# Fitting a nanobody to a BED-type domain-containing protein

Let's start with the surface our binder covers. It belongs to a BED-type domain-containing protein from Acanthoscelides obtectus, and it consists of several strands, their adjoining loops and two helical stretches. Leucines and aromatic rings lie among charged side chains. Every structure here is computed, and every verdict on binding comes from calculation rather than experiment.

The target: MCLLCNKVLGNDAMKPSKLQDHLRRCHPDKTEKDLKYFQTRRHKEMMMLLISYLQTTHFSIQLDESTLPDNAALLLAFVRFIMNQEIYEELLFARTLITDTKGESIFHVLKDYFIQKAIPLSNIISVATDGAPAMVGRYRGFISYLKQNVSGVLAIH

The starting nanobody: QVQLVESGGGLAKPGGSLRLSCVATGTLDRILLMGWYRQAPGKDRELVAEINFFDGEVYADSVKGRFTISRDDAKNAVYLQMSDLKSEDTAVYYCNIIIRYRVGGHRRLERYWGQGTRVTVSS

We number each chain sequentially, without an antibody scheme. At the outset, the nanobody's CDR1 lies against the target's L91, A94 and R95. CDR2 spans the strands and helices, while CDR3 meets the target's L68, D70 and L74. Mutations are always in the binder, and each mutant is compared with the parent sequence, the best design so far.

## F54S, V58L and R111F

We begin with F54S and V58L in CDR2 and R111F in CDR3, and the modelled interaction gets much weaker. In the parent, F54 rests on the target's M47, L50 and L92, V58 touches target R95, and R111 forms a salt bridge with target D70. The mutant has no reliable pose, so we cannot say which change does the damage.

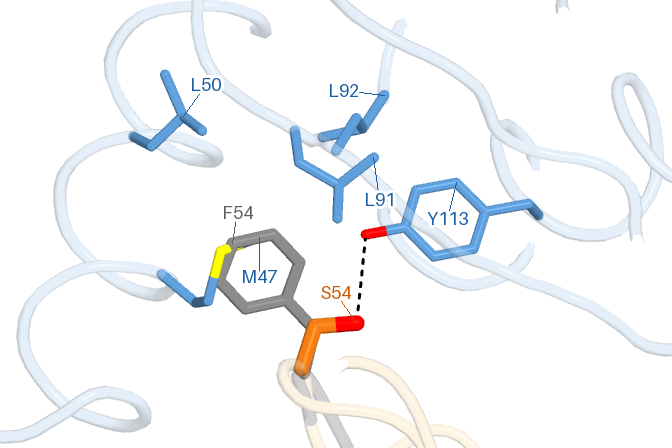
F54S near target M47, L50, L91, L92 and Y113, with the old side chain gray, the new one orange and target residues blue. Each close-up shows one of several predicted models, with close polar atoms joined by dashes; some don't hold up in repeat predictions, and the text doesn't count them.

## L109F

With L109F alone, in CDR3, the modelled interaction gets stronger. The leucine lay against the target's L68 and L74, whereas the phenylalanine covers S66, L74 and L76. A broad ring probably suits this largely nonpolar strand surface. Elsewhere, the backbone of binder E57 gains a hydrogen bond to target Q116. We carry F109 forward.

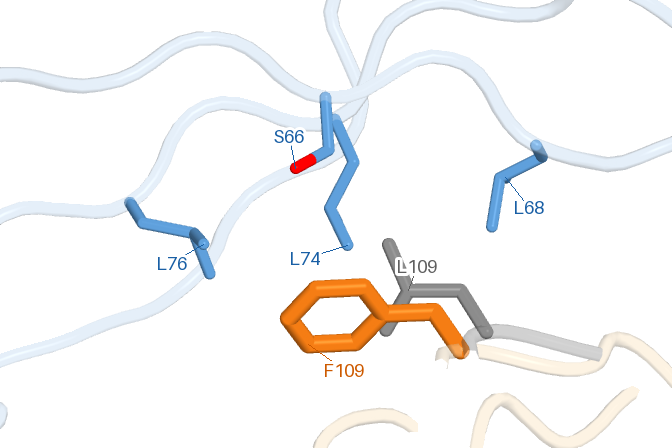
L109F beside target S66, L68, L74 and L76.

## I98N

Next comes I98N, also in CDR3, which makes the modelled interaction far weaker. The binder's isoleucine sat on the target's L68 and L74, and with asparagine no convincing pose emerges. Leucine side chains offer an amide no hydrogen bonds, a likely reason for the poor fit.

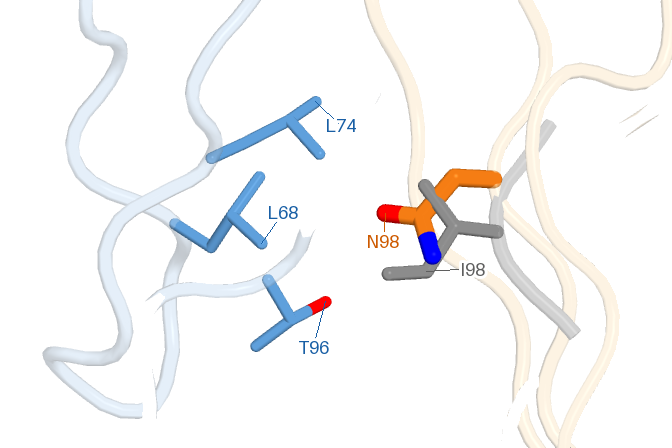
I98N with target L68, L74 and T96.

## N52I and I98T

Pair N52I in CDR2 with I98T, and the modelled interaction weakens. Binder N52 only grazed the target, while I52 settles against its A94 and R95. But T98 leaves target L74 and merely brushes L68, and the backbone of binder F54 loses its hydrogen bond to target K117. The smaller, more polar residue at 98 is a plausible cause, though the pair doesn't isolate it.

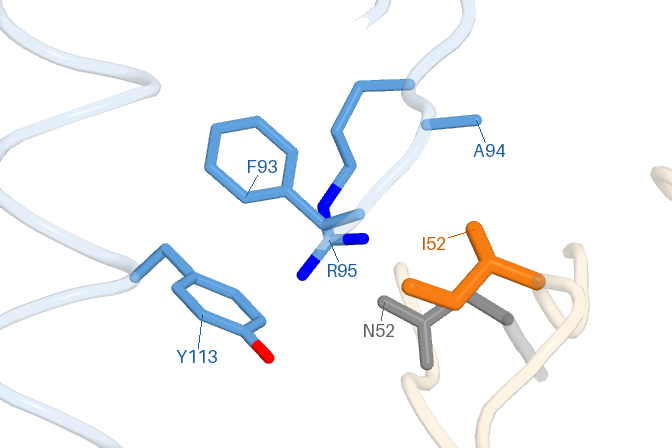
N52I among target F93, A94, R95 and Y113.

## I98F

What about I98F? The modelled interaction gets much weaker, and no dependable pose replaces the one with isoleucine on the target's L68 and L74. Phenylalanine is hydrophobic too, so I infer that size and shape also matter here.

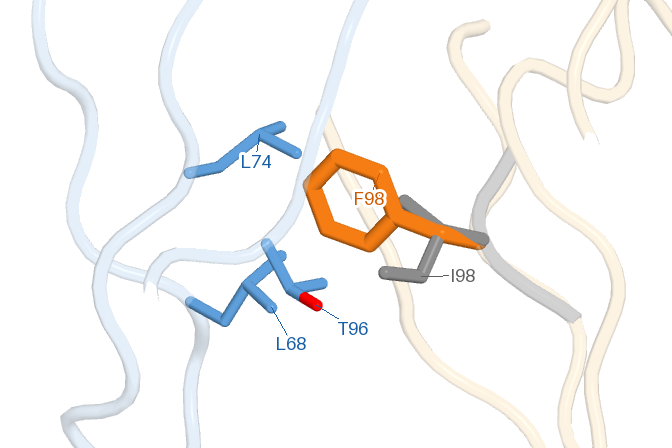
I98F near target L68, L74 and T96, with the mutant laid onto the parent's pose.

## N52D and G56D

N52D and G56D put two acids into CDR2, and the modelled interaction strengthens. Both positions previously just skimmed the target. Now D52 makes a salt bridge with target R95, and D56 makes one with target K117. These charge pairs may offset the loss of the backbone hydrogen bonds from binder F54 and E57. Both mutations enter the parent sequence.

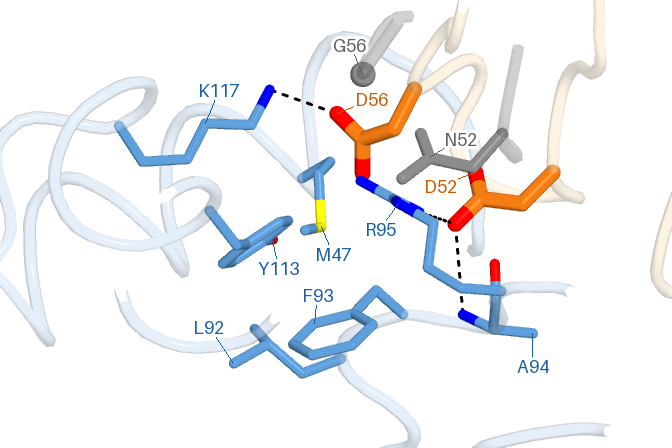
N52D and G56D with target residues including R95, Y113 and K117.

## R30L, L33F, F109P and R111I

Now we combine R30L and L33F in CDR1 with F109P and R111I in CDR3. The modelled interaction is far weaker. Binder R30 had no stable contact, but L33 lay on target A94 and R95, F109 covered the strand surface, and R111 paired with target D70. Proline removes the ring and restricts the backbone, and isoleucine cannot form a salt bridge. With no trustworthy pose, we can't apportion the blame.

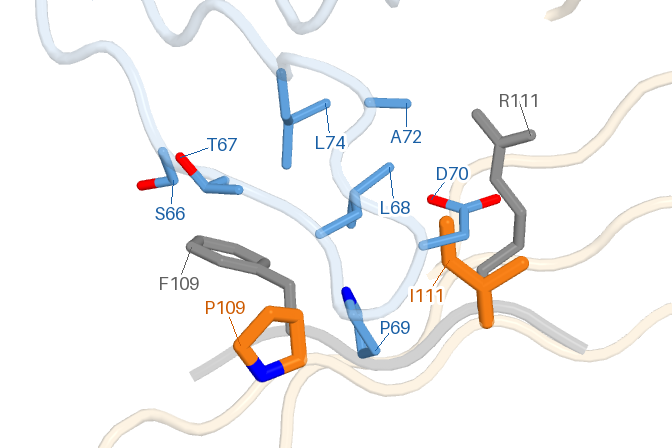
F109P and R111I near target S66, L68, D70 and L74, with the mutant laid onto the parent's pose.

## L33D

L33D by itself sharply weakens the modelled interaction. The leucine rested on the target's A94 and R95, and the aspartate mutant finds no secure pose. You might expect an acid to welcome a nearby arginine, but this spot seems to call for nonpolar contact, perhaps because a charge here would be partly buried.

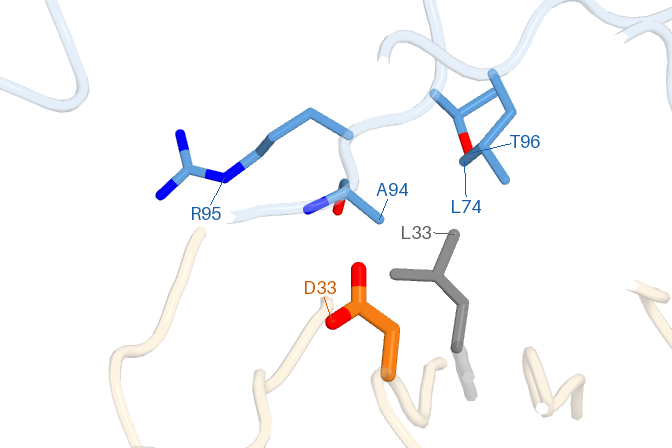
L33D beside target L74, A94, R95 and T96.

## D56K

Reverse a charge with D56K, and the modelled interaction stays about the same. The salt bridge to target K117 gives way to a hydrogen bond and packing with target Q116. Binder D52 also loses its bridge to target R95. Apparently neither bridge is indispensable. The parent sequence keeps D56.

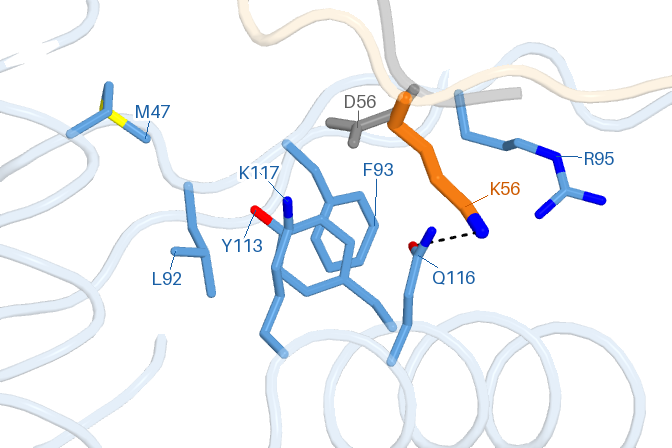
D56K with target residues including R95, Q116 and K117.

## R30Y and R111H

With R30Y and R111H, the modelled interaction gets weaker. Binder position 30 goes from no lasting contact to a glancing one with target H43. H111 still leans on target L68, but the salt bridge to D70 disappears. Histidine is shorter than arginine and mostly uncharged, which could explain the decline, although the tyrosine may contribute.

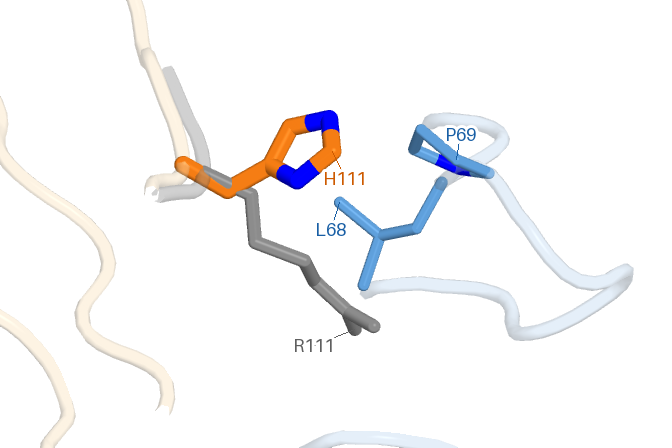
R111H near target L68 and P69, with the parent laid onto the mutant's pose.

## F54I, V58G, I98S and E110A

This mutant carries F54I, V58G, I98S and E110A, and its modelled interaction is weaker. I54 keeps the contact with target M47, while G58 and A110 give up faint contacts with target R95 and P69. S98 scarcely reaches target L74, where isoleucine engaged both leucines. Binder R107 gains a salt bridge to target E89, but I suspect the thinner packing at 98 outweighs it.

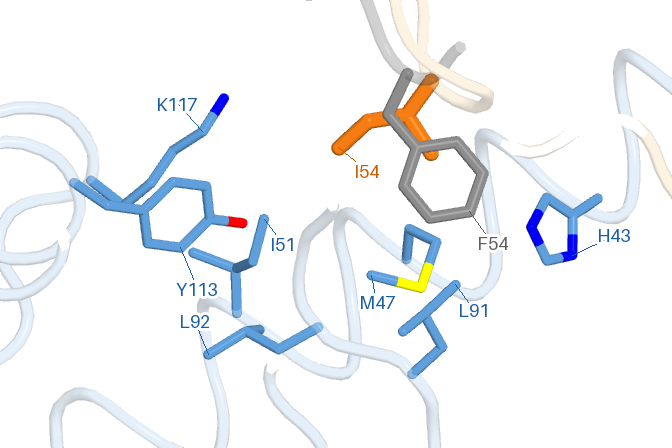
F54I with target residues including M47, I51, L92 and Y113.

## E50Y and F53I

E50Y and F53I, both in CDR2, weaken the modelled interaction. Binder E50 hydrogen-bonded to both the backbone and the side chain of target T96. Tyrosine keeps only the backbone bond, while lying against target R95 and T96. Meanwhile, binder position 53 trades target L91 for T40. Either the lost bond or the lost aromatic contact could be responsible.

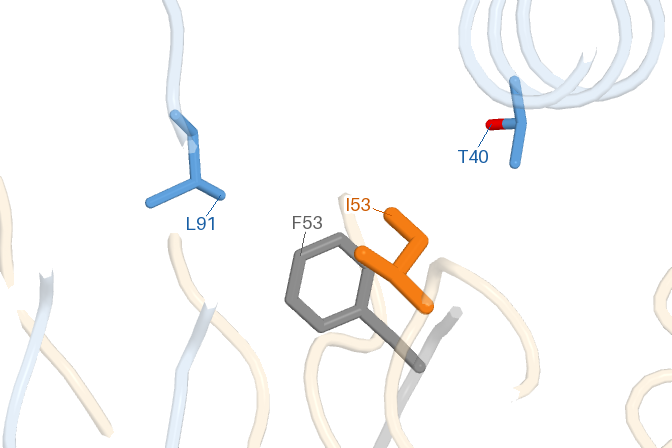
F53I with target T40 and L91.

## D56G, E57T and E110D

Now take D56G, E57T and E110D together: the modelled interaction gets much stronger. The salt bridges from binder positions 52 and 56 both vanish, but two backbone hydrogen bonds return, from binder T57 to target Q116 and from F54 to target K117. D110, like the glutamate before it, hardly touches target P69.

Glycine's flexibility may help CDR2 settle against the helix. Yet an earlier parent had glycine and both bonds, so the contacts don't fully explain so large a gain. We keep all three mutations.

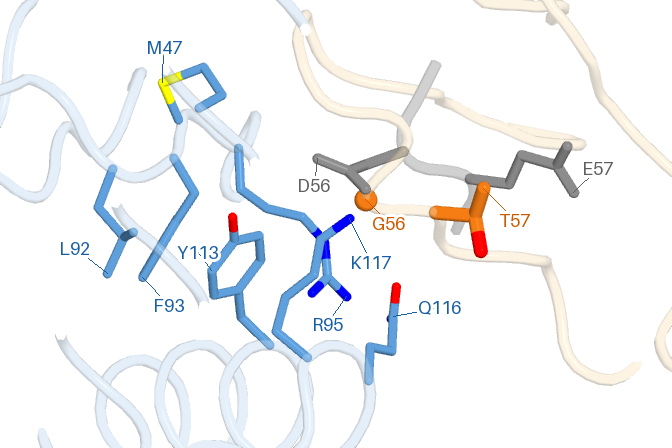
D56G and E57T with target residues including Y113, Q116 and K117.

## D29T, L33I, F54T and V58A

Combining D29T, L33I, F54T and V58A makes the modelled interaction stronger. Binder position 29 has no persistent contact either way. I33 preserves the packing on target A94 and R95, and A58 still meets R95.

The visible change is at binder position 54. In this parent, phenylalanine touched the target's K44, M47, M48, I51 and K117. Threonine packs only against M47, but keeps the backbone bond to K117 and adds a hydrogen bond to target Y113. Having both a methyl and a hydroxyl may suit this mixed site, though no mutation here is tested alone. All four go forward.

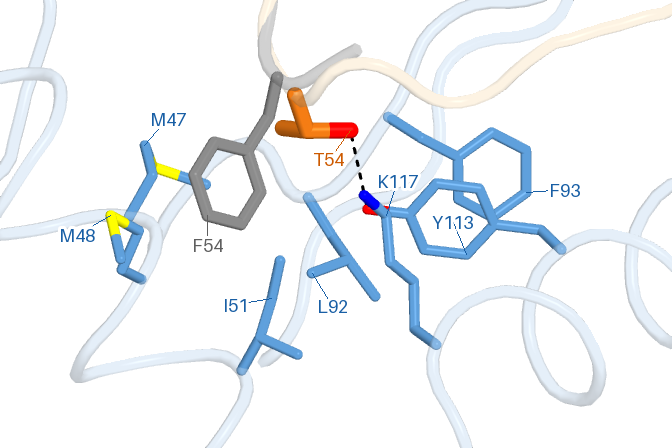
F54T with target residues including M47, I51, Y113 and K117.

## R30E, L32F, G56L and D110E

With R30E, L32F, G56L and D110E, the modelled interaction becomes far weaker. Binder R30, by now hydrogen-bonded to target H43, loses that contact as glutamate. F32 moves from target A94 to L76 and L91, and position 110 still only brushes target P69. L56 presses on target F93, Y113 and Q116, while binder T54 loses its bond to Y113. The added bulk may nudge CDR2 out of place, but that is only one possible cause. We retain the parent sequence.

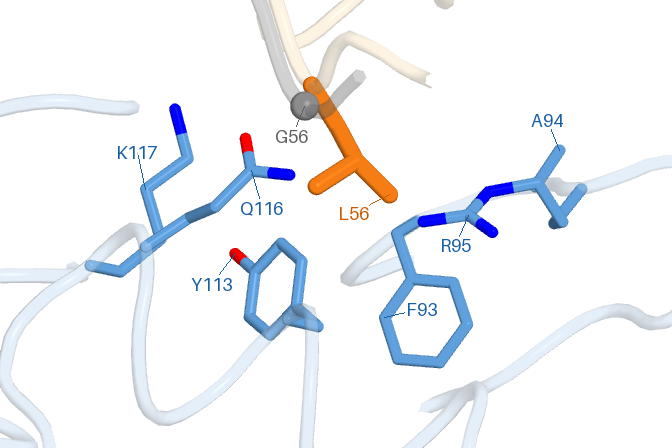
G56L with target residues including F93, Y113 and Q116.

## What this target wants

The best design carries D29T, L33I, N52D, F54T, E57T, V58A, L109F and E110D. Its pose is predicted with confidence, and its modelled interaction is much stronger than at the start.

Its sequence: QVQLVESGGGLAKPGGSLRLSCVATGTLTRILIMGWYRQAPGKDRELVAEIDFTDGTAYADSVKGRFTISRDDAKNAVYLQMSDLKSEDTAVYYCNIIIRYRVGGHRRFDRYWGQGTRVTVSS

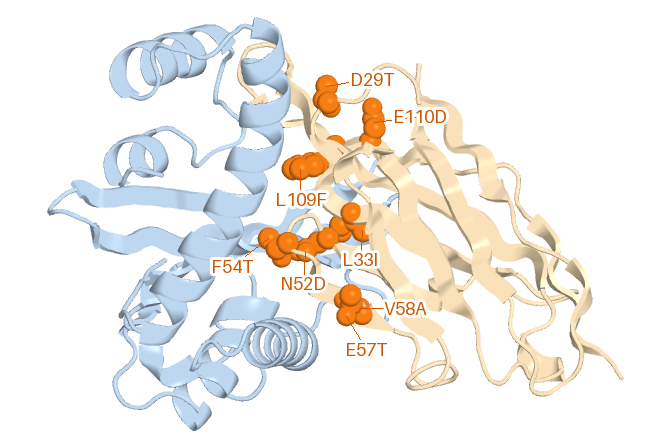
The whole final complex, with the target pale blue, the binder pale orange and side chains that differ from the start as orange spheres.

The predictions most clearly favor well-fitted hydrophobic side chains on the strands: binder I98 on target L68 and L74, F109 on target S66, L74 and L76, and leucine or isoleucine at 33 on target A94 and R95.

Around that core, the evidence comes from combined mutations and is less direct. It favors binder R111 pairing with target D70, E50 bonding to target T96, F53 on target L91, and R30 against target H43. Binder D52 ends up bonded to the backbone of target A94. Beside the helix, the favored CDR2 has threonine at 54 reaching target Y113, glycine at 56, and backbone hydrogen bonds to target Q116 and K117.

The predictions argue against polar or aromatic residues at binder position 98, aspartate at 33 and, more tentatively, giving up the positive charge at 111. And a new salt bridge does not by itself promise a stronger modelled interaction: on this surface, snug packing and well-placed hydrogen bonds appear to be the better guide.